Shaping a minibinder against ribosomal protein S17

The site on ribosomal protein S17 from Pseudogymnoascus is mostly strand surface, where aliphatic side chains and glycines lie alongside an arginine, asparagines and a loop phenylalanine. The chemical problem is to cover the greasy parts while leaving the polar groups with either water or a partner.

Target sequence: MSAPQSRVINAVVLTAGLMQKTVKVRIGGQKWNKHVRKYFNYPQTVLVHDPRSSLRAGDIIEISSGWRVSKSVRHVVSRIIAPFGEPIEARPSVMTEVERLEERRLKKEAKQLRRAKIGTEEKIEENA

Starting design, a helical minibinder of 64 residues: QSAYELLKELLEKNPEFAEIFGDFYEEIKKEKNPEYAILALKVLGFDVDDPLFQEFVKRVKKEQ

Modelled complex:
């Protein structure tokens, strides 16, 4: 979590299961235009990380910005507001922020260990 | 005029949302869950001042 106020956005899941641990969602909402003093619809489609594959098409969800997974995936599911079809109890639990941070920490540690092992092997080969 | 018929009209009037709910309309109708539709439309920023939306909400509350 990089921002003190990560942007929490409501969305509806358009597709799930087509991409590994990634869903396509529609972000909606009204945008106030202060020049004409009117709300306008402002829909967007974005890719969202779903690390436990907890989401199904049609779910109404809350997503967090500022969680970069890849060049194309910059949001992550934070919770399910209203499940569509399958009840929440039948699904993998939505990964919490604490769990996401721990997973990222463990992956970073495993990568550092692997890189240290490679570095040691290179030193051995160089000295041999 | 039922809440589900009003939902159909809302989706037809707003084709940008019909893409989301076209396949889901029959599931919502089958489960008789119009509150999902209200919530989804609000989340997606549907025009709350639209008389058809106001009538849909009113009908859902009446049918409950």
């Amino acid at each position: 979590m990089s921002a003190p106020q990560s942007r929490v956005i409501n969305a509806v899941v358009l597709t799930a299961g087509l991409m590994q641990k990634t869903v396509k969602v529609r972000i909606g909402g009204q945008k106030w235009n202060k020049h004409v003093r009117k709300y306008f619809n402002y829909p967007q489609t974005v890719l969202v990380h779903d690390p436990r594959s907890s989401l199904r098409a049609g779910d109404i969800i809350e997503i967090s910005s500022g969680w970069r997974v890849s060049k194309s995936v910059r949001h992550v599911v934070s919770r399910i507001i209203a499940p569509f079809g399958e009840p929440i109890e039948a699904r993998p639990s939505v990964m919490t922020e604490v769990e996401r941070l721990e997973e990222r920490r463990l992956k970073k540690e495993a990568k550092q260990l692997r890189r240290a092992k490679i570095g040691t092997e290179e030193k051995i080969e160089e000295n041999a | 005029q039922s809440a589900y018929e009003l939902l159909k009209e809302l989706l037809e009037k707003n084709p940008e949302f019909a893409e989301i709910f076209g396949d889901f309309y029959e599931e919502i109708k089958k489960e008789k869950n119009p509150e999902y539709a209200i919530l989804a439309l609000k989340v997606l920023g549907f025009d709350v001042d639209d008389p058809l939306f106001q009538e849909f909400v009113k009908r859902v509350k009446k049918e409950q």

All structures and effects on binding here are computed, not measured, and reflect how a structure prediction model judges the interface.

The binder meets the site with helices 2 and 3. Each variant is made from the baseline, meaning the best design so far, and is compared with it.

1. Y36H, in helix 3, ranks better than the starting design. The tyrosine hydrogen bonds to the backbone of target G58 and lies against G58, I60 and F84. Histidine keeps that bond and the contacts with I60 and F84, while trading packing on G58 for A82. The smaller ring may fit this corner more comfortably, and it becomes part of the baseline.

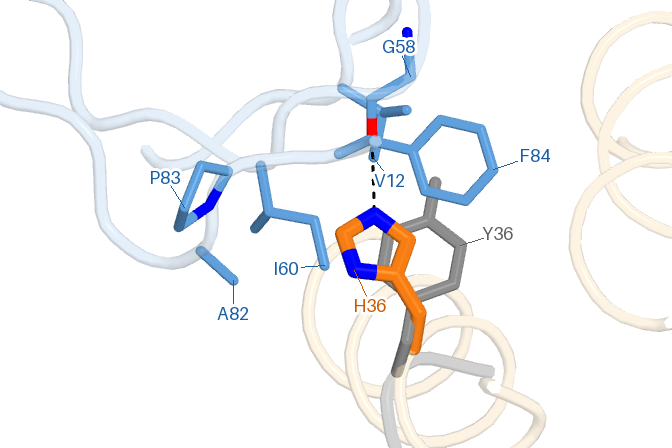
Y36H, with the old side chain in gray, the new one in orange and target residues including G58, I60, A82 and F84 in blue. Each close-up shows one of several predicted models, with close polar atoms joined by dashes; the discussion ignores those that don't recur across predictions.

2. With E27M+L44V, predicted binding is unchanged. In helix 2, methionine keeps the glutamate's contact with target F84 and adds A57. In helix 3, the shorter valine still meets target V12 and R26 but no longer reaches I27. A gain and a loss could be cancelling, or both replacements could be neutral. Neither is kept.

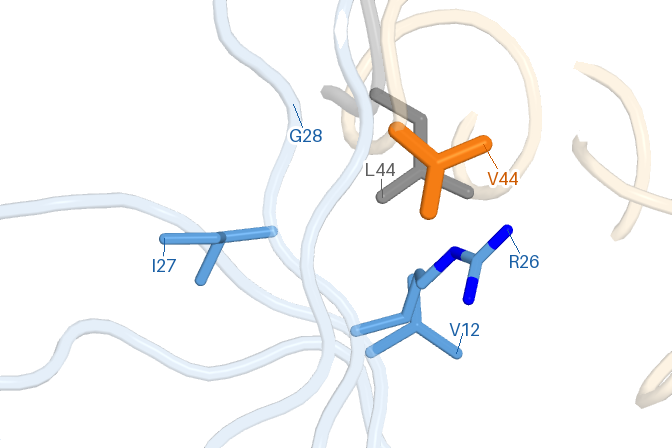
L44V beside target V12, R26, I27 and G28.

3. H36F scores far below the baseline. The model cannot place this variant with confidence, so there are no new contacts to read. Histidine and tyrosine can both donate a side-chain hydrogen bond to the backbone of target G58, and phenylalanine cannot. That suggests the position needs a polar group as well as a ring, and H36 stays.

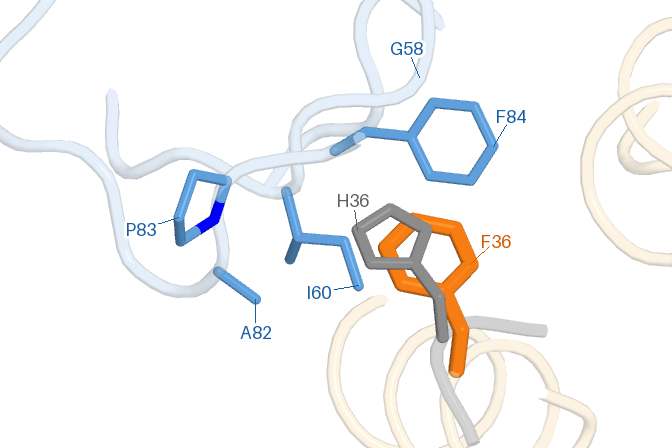
H36F with target G58, I60, A82 and F84.

4. I20V+A40M ranks far higher. In helix 2, valine rests against target R26 just as isoleucine does. In helix 3, alanine touches only target I60, whereas the long, flexible methionine spans I60 and V12. Better filling of this hydrophobic stretch is a plausible explanation, though the pair does not show how much each replacement contributes. Both are carried forward.

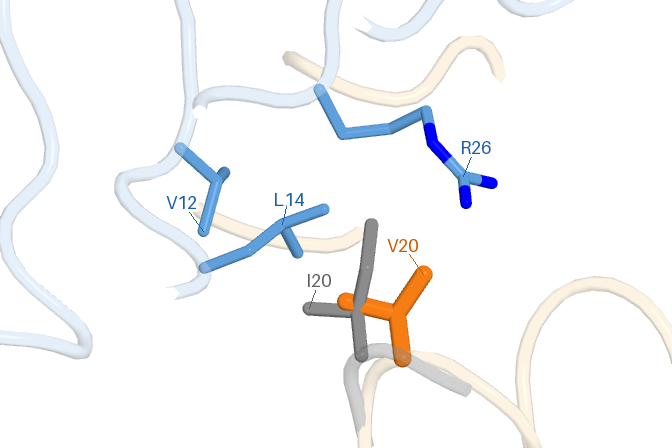
I20V near target V12, L14 and R26.

5. Restoring the tyrosine with H36Y greatly reduces predicted binding. The tyrosine hydrogen bonds to the target backbone at I60 and A82 as well as G58, but it gives up the histidine's packing on A82. Elsewhere, binder F24 loses target F84, and binder V43 shifts from target V12 to I60. The larger ring may make its bonds at the expense of the surrounding fit, so the baseline retains histidine.

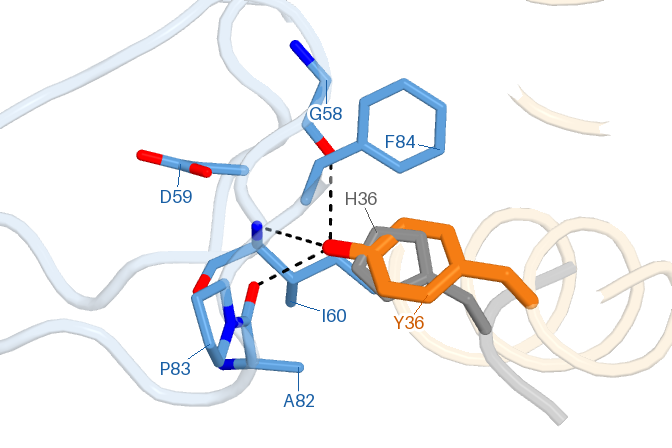
H36Y among target G58, I60, A82 and F84.

6. E16Q, in helix 2, scores level with the baseline. Glutamate and glutamine each only graze target N41, so the charge seems to matter little at this edge of the interface. E16 is retained.

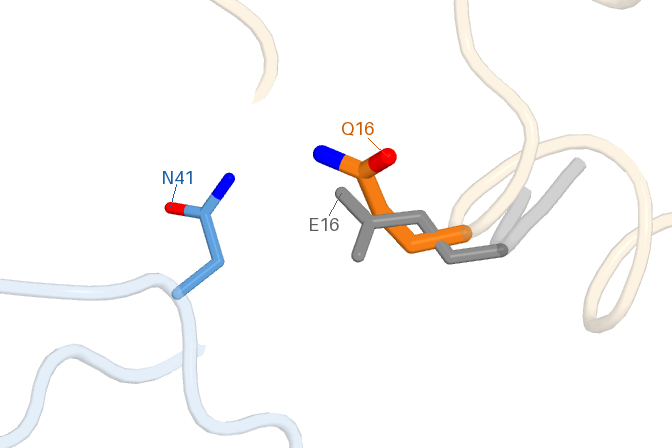
E16Q next to target N41.

7. L39W+V43K, both in helix 3, ranks far worse. In the baseline, L39 covers target I60 and V43 sits against target N10, A11 and V12, while the variant has no reliable modelled placement. A bulky indole could crowd the interface, and a lysine would be costly to bury on a largely nonpolar patch. Either could be responsible, and both are dropped.

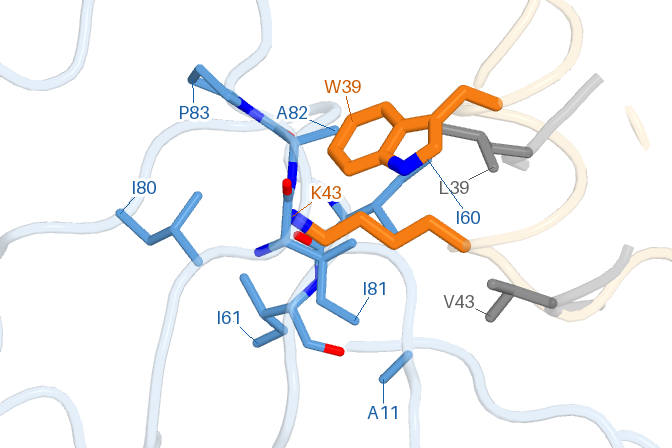
L39W+V43K laid onto the earlier design's pose, with target residues including A11, I60, I81 and A82.

8. Predicted binding is reduced by F24L+I28K, a pair in helix 2. Leucine meets the same target residues as the phenylalanine (A57, G58 and F84), and lysine, like isoleucine, touches F84. Binder E27 loses its contact with that ring, while binder E16 gains a backbone hydrogen bond with target R26. A smaller hydrophobe and a charged neighbour probably make a poorer cover for F84. The baseline stands.

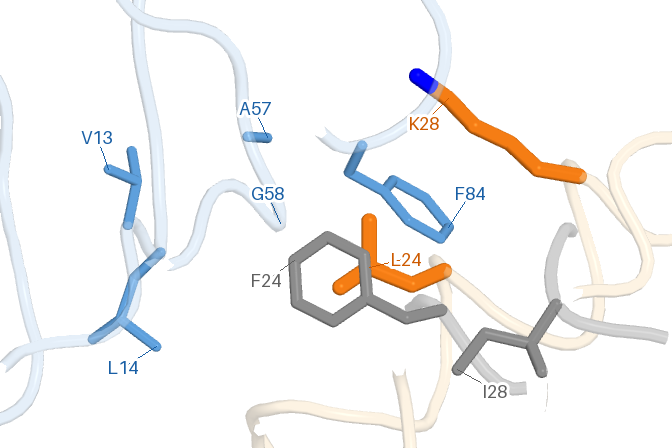
F24L+I28K facing target A57, G58 and F84.

9. M40N ranks far lower, and the binder no longer has a dependable position on the target. Methionine bridges target V12 and I60, whereas asparagine is shorter and brings an amide that those side chains cannot hydrogen bond with. This single replacement supports the idea that position 40 needs nonpolar reach, and M40 stays.

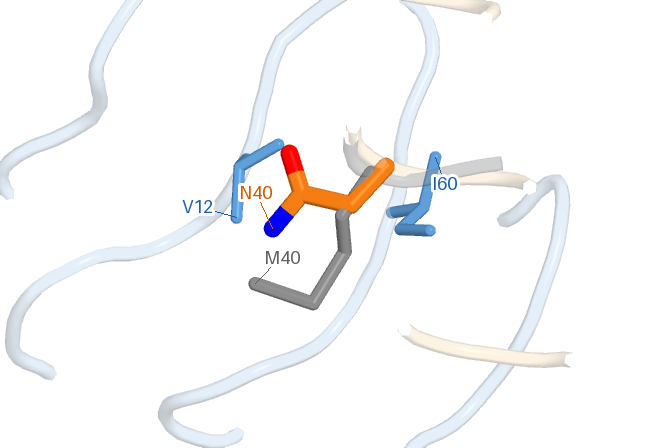
M40N with target V12 and I60.

10. L39F scores below the baseline. The ring keeps the leucine's contact with target I60 and adds A82, but binder F24 comes away from target F84. Extra bulk on helix 3 may alter how helix 2 sits, so that a local gain carries a cost elsewhere. Leucine is retained.

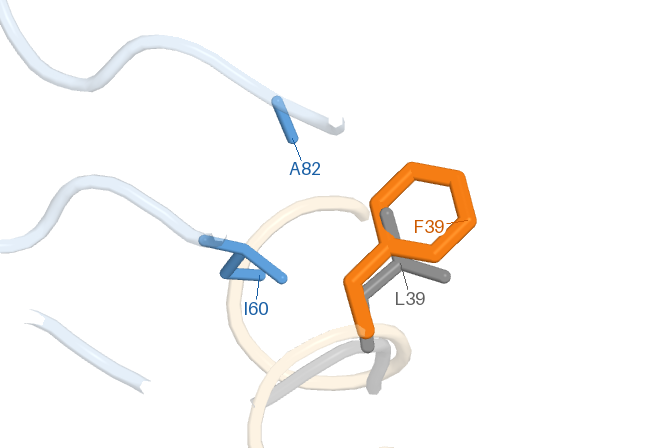
L39F beside target I60 and A82.

11. Shortening an acidic side chain with E27D ranks worse. Aspartate still touches target F84, but the contact between binder F24 and that ring disappears. The charge is the same, so the glutamate's extra methylene may help maintain the local packing. E27 remains.

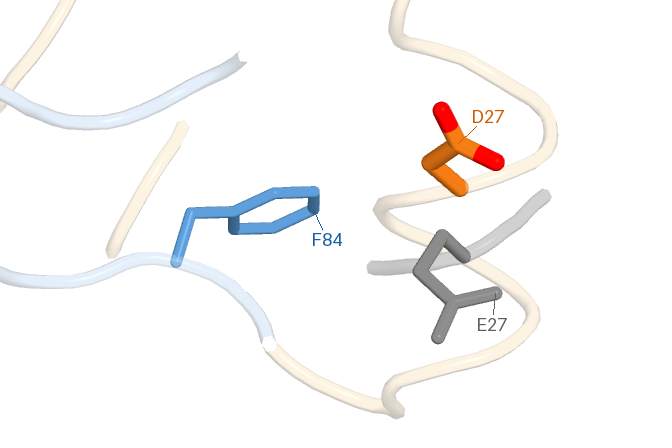
E27D next to target F84.

12. For V20K+E27L, predicted binding is sharply reduced. Valine lies against target R26, whereas lysine puts its positive charge close to target K24. Leucine at 27 keeps the contact with target F84, but binder F24 loses both A57 and F84 on the target. Repulsion in a basic neighbourhood is a likely contributor, although the lysine is not tested alone. Neither replacement is kept.

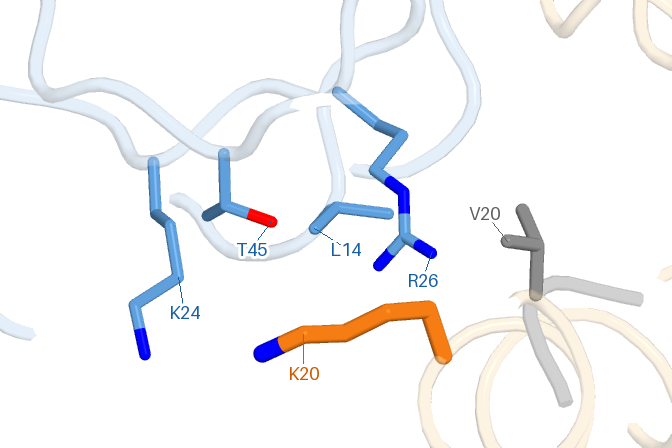
V20K near target L14, K24 and R26.

13. F24M+G45A ranks about the same as the baseline. Methionine reproduces the phenylalanine's contacts with target A57, G58 and F84. At binder loop position 45, glycine only brushes target N41, while alanine settles against target G28. An aromatic ring may therefore be dispensable at 24, unless the alanine is masking a loss. The baseline does not change.

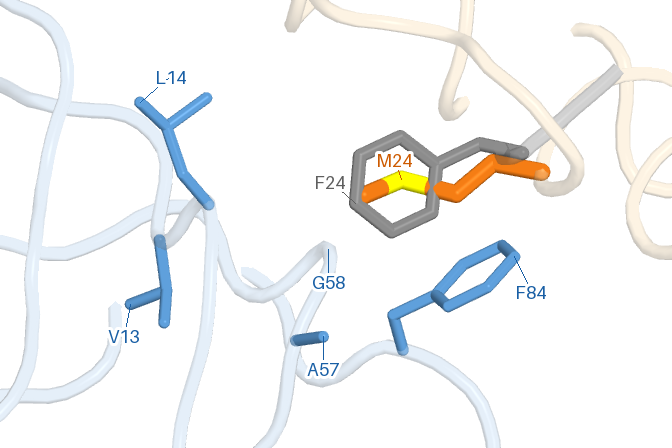
F24M with target L14, A57, G58 and F84.

14. L44Q ranks lower. Glutamine keeps the leucine's contacts with target V12 and R26, adds G28, and hydrogen bonds to both the backbone and the side chain of R26. Binder E19 also gains a salt bridge to that arginine, while binder V43 loses target V12. One reading is that the new polar bonds do not repay the cost of stripping water from an amide beside V12. L44 stays.

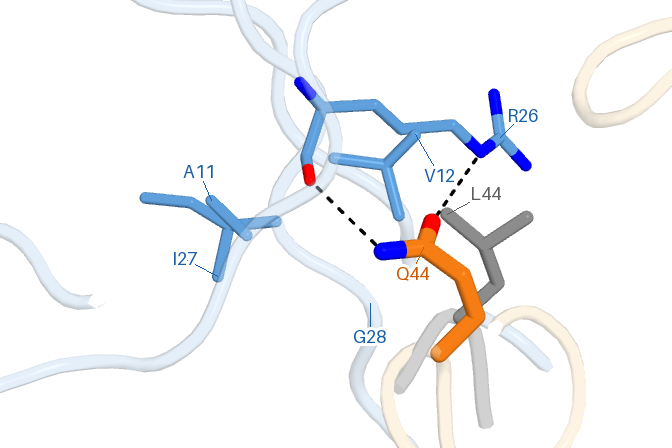
L44Q among target V12, R26 and G28.

15. V43T+L44V scores below the baseline. Threonine keeps target N10, A11 and V12 and adds I60, and valine at 44 still meets V12 and R26. Binder E19 forms its salt bridge with target R26, while binder F24 exchanges target F84 for L14. Since L44V is part of a neutral pair in variant 2, suspicion falls on the threonine's hydroxyl, but that comparison involves a different baseline and partner. Both replacements are discarded.

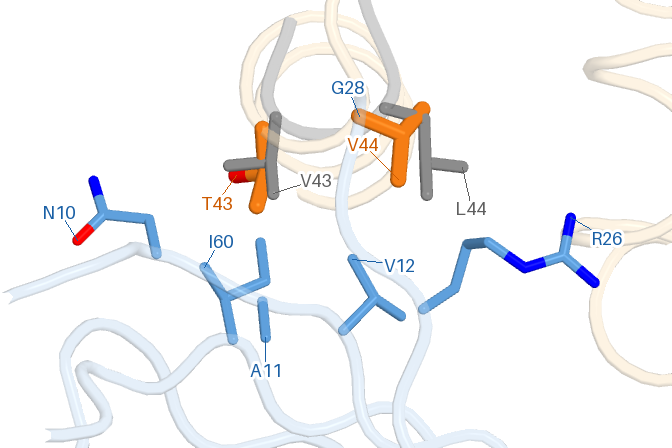
V43T+L44V against target N10, A11, V12, R26 and I60.

16. Predicted binding is improved by N33M, in a binder loop. The asparagine has no lasting contact with the target, whereas methionine reaches target F84, joining binder F24, E27, I28 and H36 around it. A flexible thioether suits an aromatic neighbour and probably covers more of the ring. M33 enters the baseline.

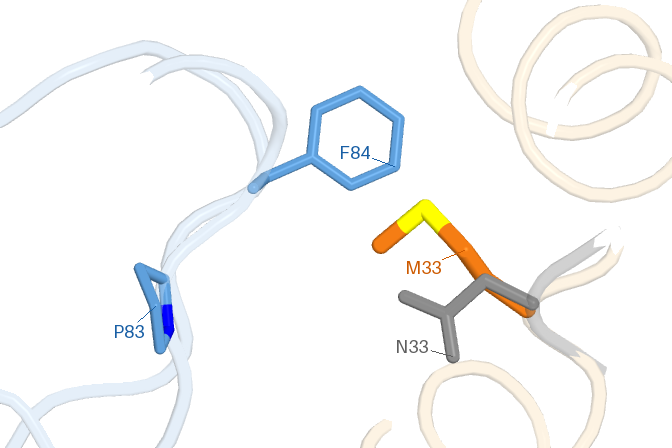
N33M beside target P83 and F84.

17. F17M, in helix 2, ranks worse. The phenylalanine makes only glancing contact with target N41, and methionine makes no consistent contact at all. The interface does little to explain this result, though the ring might support the binder's own fold. F17 is retained.

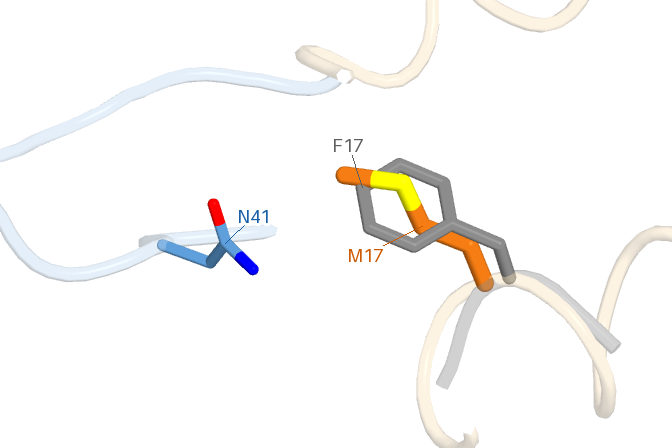
F17M near target N41.

The best design overall is variant 16, which carries I20V+N33M+Y36H+A40M. It ranks far better than the starting design, and its interface is predicted with confidence.

Final sequence: QSAYELLKELLEKNPEFAEVFGDFYEEIKKEKMPEHAILMLKVLGFDVDDPLFQEFVKRVKKEQ

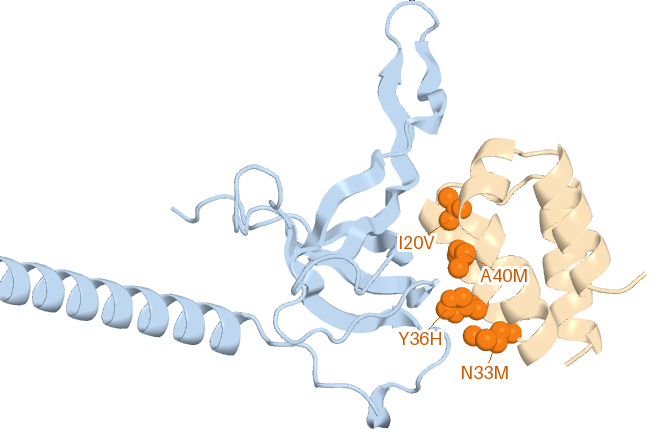
The final complex, with the target in pale blue, the binder in pale orange and the side chains of I20V+N33M+Y36H+A40M as orange spheres.

For this target, the predictions favor a nonpolar face on helix 3, with binder L39, M40, V43 and L44 covering the strand surface around target V12 and I60. Position 40 does best with a long hydrophobic side chain, and the others with moderately sized aliphatic ones. At binder position 36, histidine is the preferred ring among those tried, being compact and able to hydrogen bond to the backbone of target G58.

They also favor surrounding target F84 with hydrophobic side chains at binder positions 24, 28 and 33, along with the full length of glutamate at 27 over the shorter aspartate. A small hydrophobe at binder position 20 suits the surface by target L14 and R26. The changes to avoid are polar side chains at 40 and 44, aromatic bulk at 39, phenylalanine or tyrosine at 36, and methionine in place of F17. Paired replacements also argue, less firmly, against lysine at 20 or 28 and polar groups at 43. Extra hydrogen bonds and salt bridges are a poor guide here, since several variants gain them and still rank lower.